Antibody substitutions against an ABM domain-containing protein

The target was an ABM domain-containing protein with this sequence: MYMVIRKYTRVRSVADAARRAKSGIGQILRQSPGFRSYYVLDGGDGVGVAVMIFEDRESASAANAKVLEFVQASLHDLDLGDPEIIAGEILVNIERDASSGMRCP

Its binding site lay mainly along a helical face, with neighbouring strands and loops at the edges. The starting binder was this antibody Fv: VH: QVQLVQSGGEVKKPGASVKVSCKASGYNFTSGAMSWVRQAPGQGLEWMGWIDQKSGATKYAQKVQGRVSMTIDTHTSTANMELRSLRSDDTAVYYCAKELRDQLGGGSIYIVLVWGQGTTVTVSS VL: DVVMTQSPLSLPVTLGQPASISCRSSQSVVNSDGDTGLSWFQQRPGQSPRRLIYKLSIRSSGVPDRFSGSGSGTDFTLKISRVEAEDVGVYYCMQTLQLPRTFGGGTKVEIK

Predicted starting complex, target first:
Amino acid sequence: MYMVIRKYTRVRSVADAARRAKSGIGQILRQSPGFRSYYVLDGGDGVGVAVMIFEDRESASAANAKVLEFVQASLHDLDLGDPEIIAGEILVNIERDASSGMRCP
Amino acid sequence: QVQLVQSGGEVKKPGASVKVSCKASGYNFTSGAMSWVRQAPGQGLEWMGWIDQKSGATKYAQKVQGRVSMTIDTHTSTANMELRSLRSDDTAVYYCAKELRDQLGGGSIYIVLVWGQGTTVTVSS
Amino acid sequence: DVVMTQSPLSLPVTLGQPASISCRSSQSVVNSDGDTGLSWFQQRPGQSPRRLIYKLSIRSSGVPDRFSGSGSGTDFTLKISRVEAEDVGVYYCMQTLQLPRTFGGGTKVEIK
Repeated sequence: MYMVIRKYTRVRSVADAARRAKSGIGQILRQSPGFRSYYVLDGGDGVGVAVMIFEDRESASAANAKVLEFVQASLHDLDLGDPEIIAGEILVNIERDASSGMRCP
Repeated sequence: QVQLVQSGGEVKKPGASVKVSCKASGYNFTSGAMSWVRQAPGQGLEWMGWIDQKSGATKYAQKVQGRVSMTIDTHTSTANMELRSLRSDDTAVYYCAKELRDQLGGGSIYIVLVWGQGTTVTVSS
Repeated sequence: DVVMTQSPLSLPVTLGQPASISCRSSQSVVNSDGDTGLSWFQQRPGQSPRRLIYKLSIRSSGVPDRFSGSGSGTDFTLKISRVEAEDVGVYYCMQTLQLPRTFGGGTKVEIK
């Protein structure tokens, strides 16, 4: 699996950016082959972080380009600067096992 | 929408200069790069040069090196290309083309996003 | 400089038939991460170029799915699965791995 992290600083409203990205980027990613998970978090002090997880690097590369175009075209008024991007193969993936992941009401 | 709107066409005499402007709207003008490309009548596309919009760094094609200058003005979201010492074989349609830096991991690649409508420059005596 | 060689120069086609355009680079246009800096543009008569494909095989929004791009690090193909009348124009490949940016010579697609 492959992870892409995009960190933005000096974001005026991380909540507003996340809300506007959810519908647009969410739709792009749901239609992207190999897409697994998408997270946007508020890091505090104007820091916003987006995390995307894909099955492989090729899937990540294709989706990253489409997300870039969306950000440039549809989110330009947010005046987001250039993100710091960290991406790579996930070397450790520990999940709650199926028996411990089950929840009782 | 991302748009590049170029200045109007011009008729020039040999030895003159021309300045073509390219005004951007609908994207973050401080990132990526601007390429300039020309097309002589009935001919293919010829890359003239490139300016990084953040650093202002330029690269020019060898054929026009020494005669061309490319600049950006972030206040007006405008890229400019000036071609000096015009010759008849500079007659062409001049395009600006916006490039985005697509970065993943440690490497990057540029992609063309959009082209301007073109500016016709005619050089004749 | 990376030389881009396109073939054929002229491609007369029959409506509804497939078309294929070749582009070859003098050296690899793949970056260290495995991304290919190869794009395809369509230029209709009297218009500016329009992006069809970027990063080898990614179709631009609004481009019909009859257009597809494929290839390796030096050999690239644009395919039109069923040519329509609106596909008339000149097609260019472009590499964006290196400066200077370089274009193929163009392929003129026209209806027989």

Residues were numbered sequentially along each chain, not by an antibody scheme. All structures and binding effects were model predictions, so experiments might show something different.

In the starting model, heavy-chain CDR-H3 lay across the target helix from Ser61 to Gln72, with heavy-chain Leu104 reaching the target's strand residues Tyr2, Val4 and Ala87. CDR-H1 sat near target Gln72. Light-chain Asp35 and Arg51 formed salt bridges with target Arg57 and Glu69, respectively. Each round altered the best design so far, called the incumbent, and was judged against it.

In round 1, the heavy-chain Gly26Pro variant was predicted to lose affinity. The CDR-H1 glycine had only grazed target Gln72, Ala73 and His76. Proline packed against His76, and heavy-chain Leu104 picked up a contact with target Arg57. The extra packing did not account for a loss, although proline may have restricted a backbone that glycine left flexible. The starting design remained the incumbent.

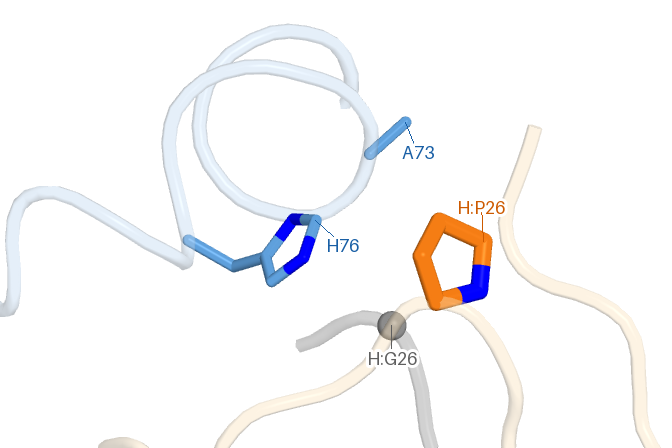
Heavy-chain Gly26Pro is shown near target Ala73 and His76, with the old residue gray, the new one orange and the target's residues blue. Here and below, any dashes link polar atoms that lie close in one sampled model; the discussion ignores those that don't recur across predictions.

When heavy-chain Asp102Trp and Gly105Ile were introduced together in round 2, predicted binding declined sharply. In CDR-H3, the aspartate had hydrogen-bonded to target Asn64 and rested against Ala65 and Leu68, while the glycine had lightly brushed target Ile85 and Ala87. The variant could not be placed reliably on the target. Added bulk may have disrupted the loop's fit, but neither substitution could be blamed separately, and both were dropped.

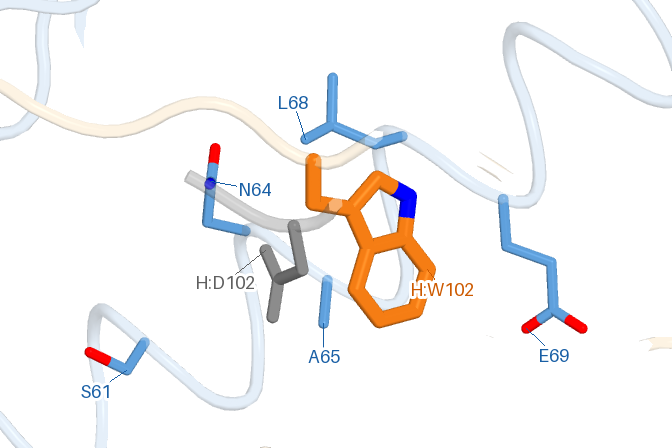
Heavy-chain Asp102Trp is shown with target Ser61, Asn64, Ala65, Leu68 and Glu69.

Predicted affinity after heavy-chain Asp102Lys, in round 3, was greatly reduced. No dependable bound structure emerged, so the new contacts were unknown. Lysine reversed the charge and put a long, flexible side chain where a short hydrogen-bond acceptor had met target Asn64, which plausibly suited this part of the helix poorly.

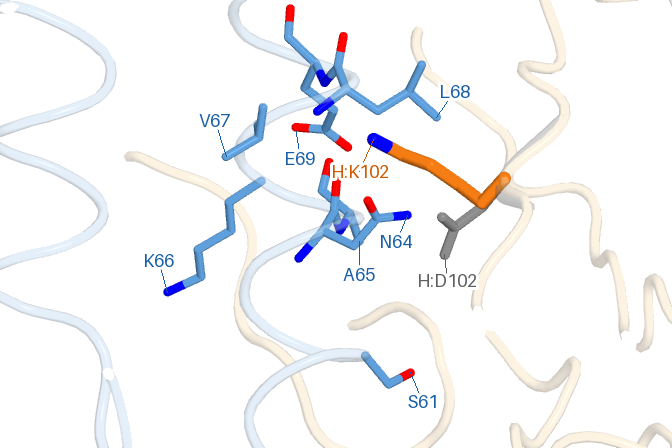
Heavy-chain Asp102Lys is overlaid on the earlier design's pose, beside target Ser61 and Asn64 through Glu69.

The heavy-chain Gly26Gln variant of round 4 was expected to keep roughly the incumbent's affinity. Like glycine, glutamine made only glancing contact with target Gln72, Ala73 and His76. The position apparently had room for a neutral polar side chain but gained nothing from it, and glycine stayed.

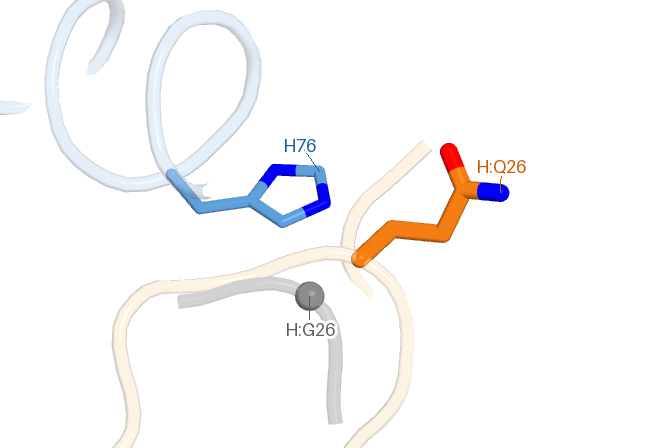
Heavy-chain Gly26Gln is shown beside target His76.

When heavy-chain Gly26Glu was introduced in round 5, modelled binding declined. Glutamate packed against target His76, which glycine had hardly reached. Since glutamine is similar in size and had been tolerated, the negative charge may have been the liability. As with proline, closer contact with His76 came with a poorer result.

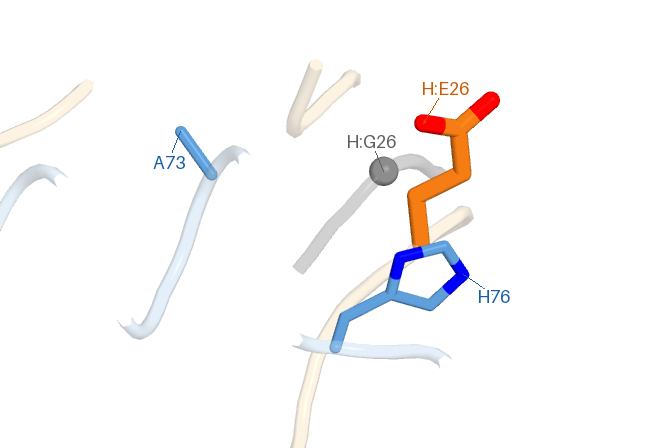
Heavy-chain Gly26Glu is shown with target Ala73 and His76.

Computed affinity after light-chain Tyr54Leu, in round 6, was about unchanged. This framework tyrosine had packed against target Ala65, whereas leucine only skimmed Ala65 and Glu69. That suggested the ring's packing contributed little in this design. With no advantage to leucine, tyrosine was retained.

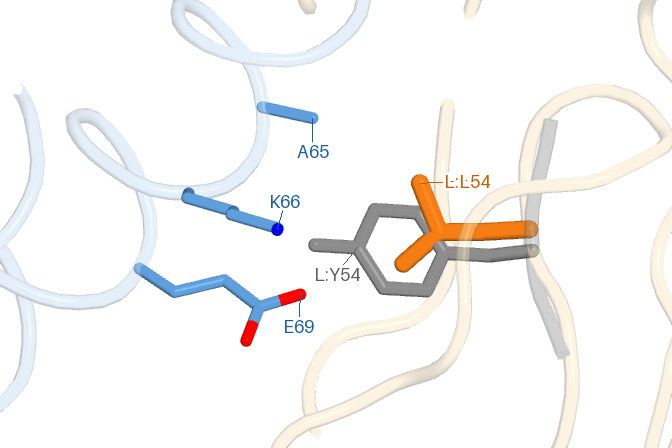
Light-chain Tyr54Leu is shown with target Ala65, Lys66 and Glu69.

In round 7, the variant carrying heavy-chain Gly26Asp and Tyr27Asn was predicted to suffer a large loss of affinity. Both original residues had sat at the fringe of the interface, near target Gln72 and His76, and the variant had no trustworthy bound arrangement. Another acid at heavy-chain position 26, or removal of a ring that may have supported CDR-H1, could have been responsible. The pair did not distinguish these possibilities.

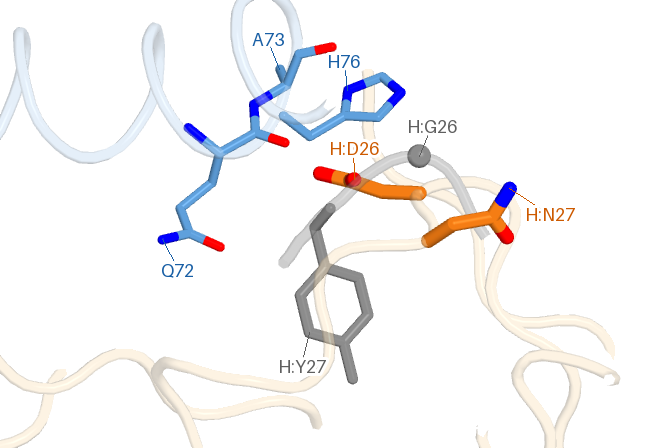
Heavy-chain Gly26Asp and Tyr27Asn are shown with target Gln72, Ala73 and His76.

When heavy-chain Tyr27Ser and Asn28Trp were introduced in round 8, predicted binding fell steeply. Serine, like tyrosine, stayed marginally in touch with target Gln72 and His76, and also brushed Ala73. Tryptophan grazed only target Gln72, where asparagine had also approached His76 and Asp79. Farther away, heavy-chain Asp102 lost its packing on target Leu68. One or both substitutions may therefore have shifted how the loops sat, and neither was kept.

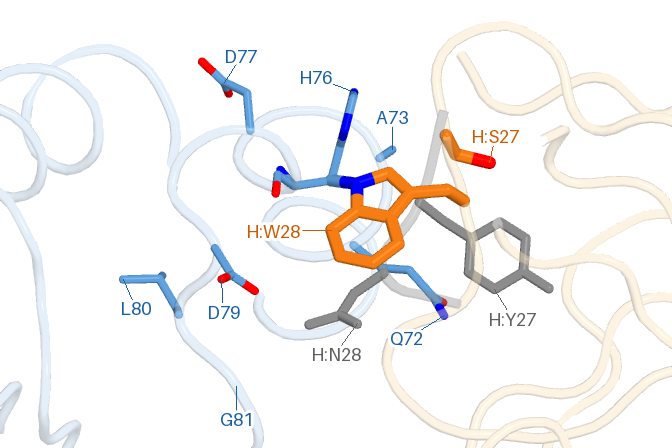
Heavy-chain Tyr27Ser and Asn28Trp are shown with target residues including Gln72, Ala73, His76 and Asp79.

Expected affinity after heavy-chain Asp102Arg, in round 9, was far lower. As with lysine, no reliable binding geometry replaced the aspartate's contacts with target Asn64, Ala65 and Leu68. The two single substitutions together suggested that this spot did not accommodate a long, positively charged side chain.

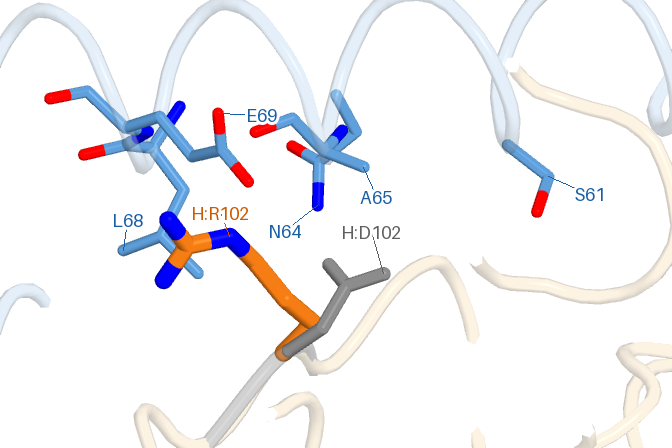
Heavy-chain Asp102Arg is overlaid on the earlier design's pose, with target Ser61, Asn64, Ala65, Leu68 and Glu69.

The heavy-chain Tyr27Gln variant of round 10 was predicted to lose affinity. Glutamine packed against target Gln72, which tyrosine had only grazed, and heavy-chain Asn28 gained a backbone hydrogen bond to the same residue. However, heavy-chain Asp102 lost its hydrogen bond to target Asn64 and its packing on Ala65 and Leu68. The gains at the edge seemed to be outweighed by losses at the centre. The starting design was still the incumbent.

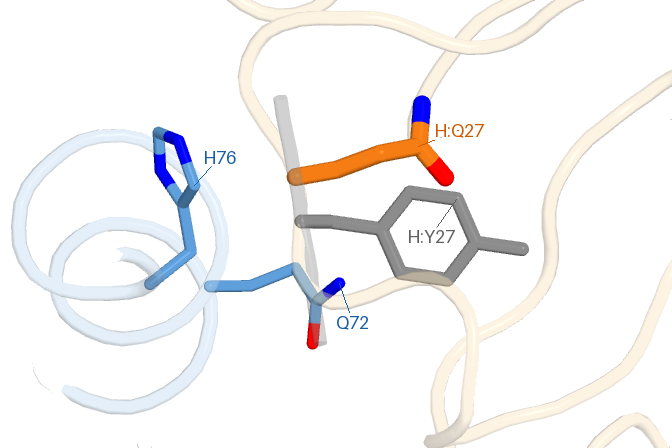
Heavy-chain Tyr27Gln is shown with target Gln72 and His76.

When heavy-chain Ser31Thr and Asp102Tyr were introduced in round 11, predicted binding improved. In CDR-H1, threonine preserved serine's hydrogen bond to target Gln72. Tyrosine kept aspartate's contacts with target Asn64, Ala65 and Leu68, while adding packing on Asn64 and hydrogen bonds to the side chain and backbone of Ser61. Light-chain Lys55 gave up its own bond to that backbone and packed against target Ala65, and heavy-chain Leu104 reached target Arg57.

A neutral ring tipped with a hydroxyl can lie along a helix while bonding to its polar groups, which may explain why tyrosine fitted where lysine and arginine had not. The tryptophan tried earlier was bulkier and lacked that hydroxyl. Still, neither new substitution was tested alone, so the gain belonged to the pair. Both entered the incumbent.

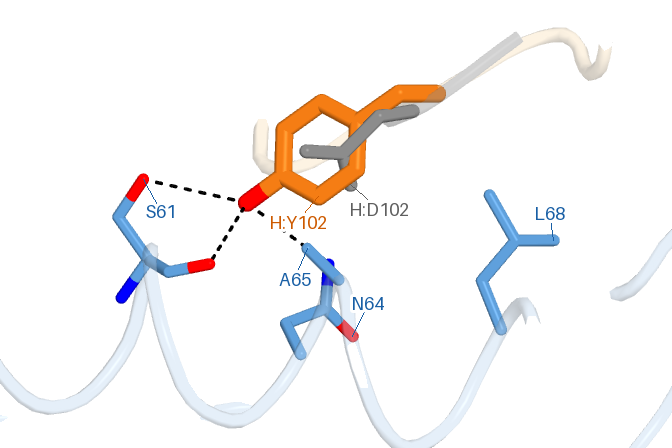
Heavy-chain Asp102Tyr is shown with target Ser61, Asn64, Ala65 and Leu68.

Modelled affinity after heavy-chain Arg101Ser, in round 12, was reduced relative to the new incumbent. At this CDR-H3 position, both side chains made only faint contact with target Leu68, so the contacts did not explain the loss. Arginine was retained.

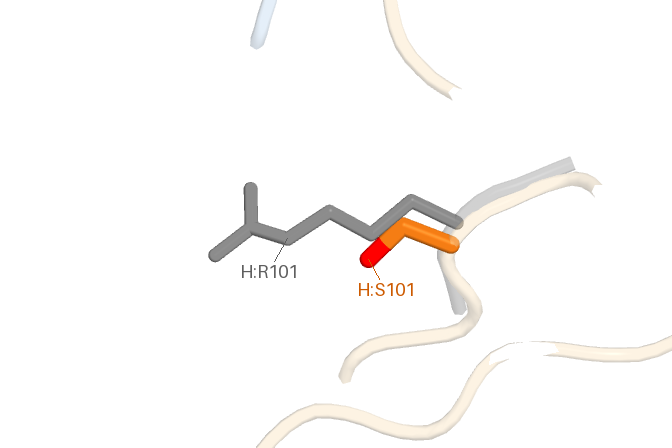
Heavy-chain Arg101Ser is shown with no target residue near enough to be drawn.

In round 13, the heavy-chain Ile111Phe variant was predicted to gain affinity. The CDR-H3 isoleucine had scarcely reached target Glu69, while phenylalanine packed against both Leu68 and Glu69. Light-chain Tyr54 also gained a hydrogen bond to target Glu69. The larger ring probably filled space over the leucine and the glutamate's nonpolar stem. The substitution was carried forward.

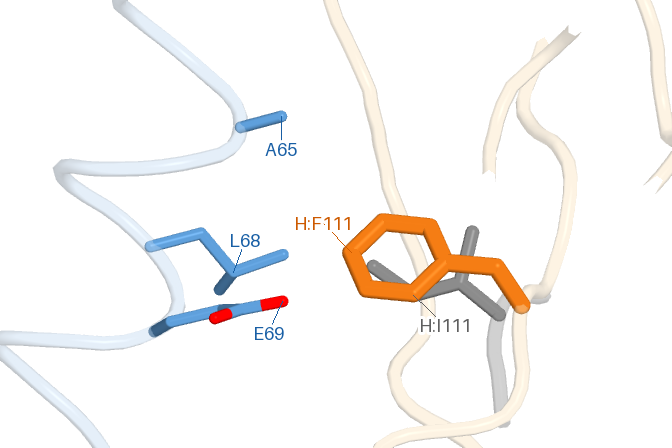
Heavy-chain Ile111Phe is shown with target Ala65, Leu68 and Glu69.

When heavy-chain Tyr27Phe was introduced in round 14, computed binding improved. In the incumbent, the tyrosine had come to pack against target Ala73, but phenylalanine only brushed Gln72, Ala73 and His76. Heavy-chain Val2 also lost its packing on target Ala73, while heavy-chain Tyr102 gained a hydrogen bond to target Asn64, a pairing also seen in round 11. Keeping the ring without its hydroxyl may have supported CDR-H1 and let CDR-H3 settle better, consistent with the poorer results whenever the ring was removed. Phenylalanine was kept.

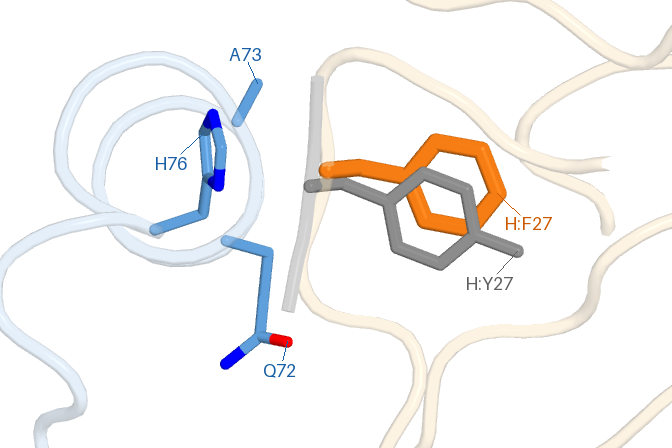
Heavy-chain Tyr27Phe is shown with target Gln72, Ala73 and His76.

The best design carried heavy-chain Tyr27Phe, Ser31Thr, Asp102Tyr and Ile111Phe, with an unchanged light chain. Its interface was confidently modelled, and it was predicted to bind far better than the start. Its sequence was: VH: QVQLVQSGGEVKKPGASVKVSCKASGFNFTTGAMSWVRQAPGQGLEWMGWIDQKSGATKYAQKVQGRVSMTIDTHTSTANMELRSLRSDDTAVYYCAKELRYQLGGGSIYFVLVWGQGTTVTVSS VL: DVVMTQSPLSLPVTLGQPASISCRSSQSVVNSDGDTGLSWFQQRPGQSPRRLIYKLSIRSSGVPDRFSGSGSGTDFTLKISRVEAEDVGVYYCMQTLQLPRTFGGGTKVEIK

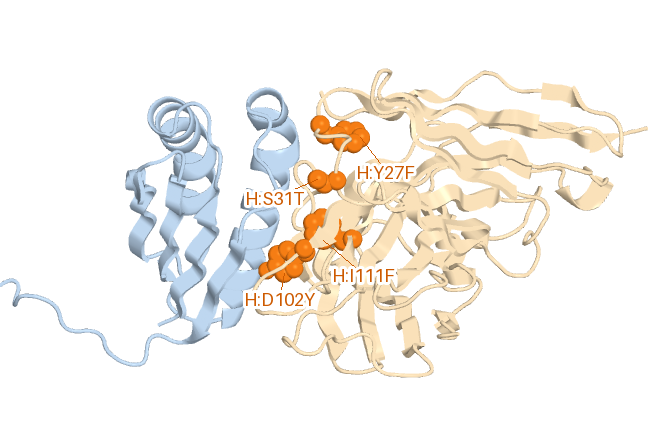
The final complex is shown with the target pale blue, the binder pale orange and the substituted side chains as orange spheres.

Overall, the predictions favored aromatic and nonpolar CDR-H3 side chains across the target helix. Heavy-chain Tyr102 combined packing with hydrogen bonds to target Ser61 and Asn64, heavy-chain Leu100 and Phe111 covered target Leu68 and Glu69, and heavy-chain Leu104 extended onto the strands. Polar anchors surrounded this core: heavy-chain Thr31 and the Asn28 backbone held target Gln72, while light-chain Asp35 and Arg51 offered opposite charges to target Arg57 and Glu69.

In the heavy chain, the predictions also favored phenylalanine at position 27 and arginine over serine at 101, despite their sparse contacts. They disfavored lysine or arginine at 102, proline or glutamate at 26, and nonaromatic polar residues at 27, along with added contacts at the rim that came at the expense of CDR-H3's hold on the helix.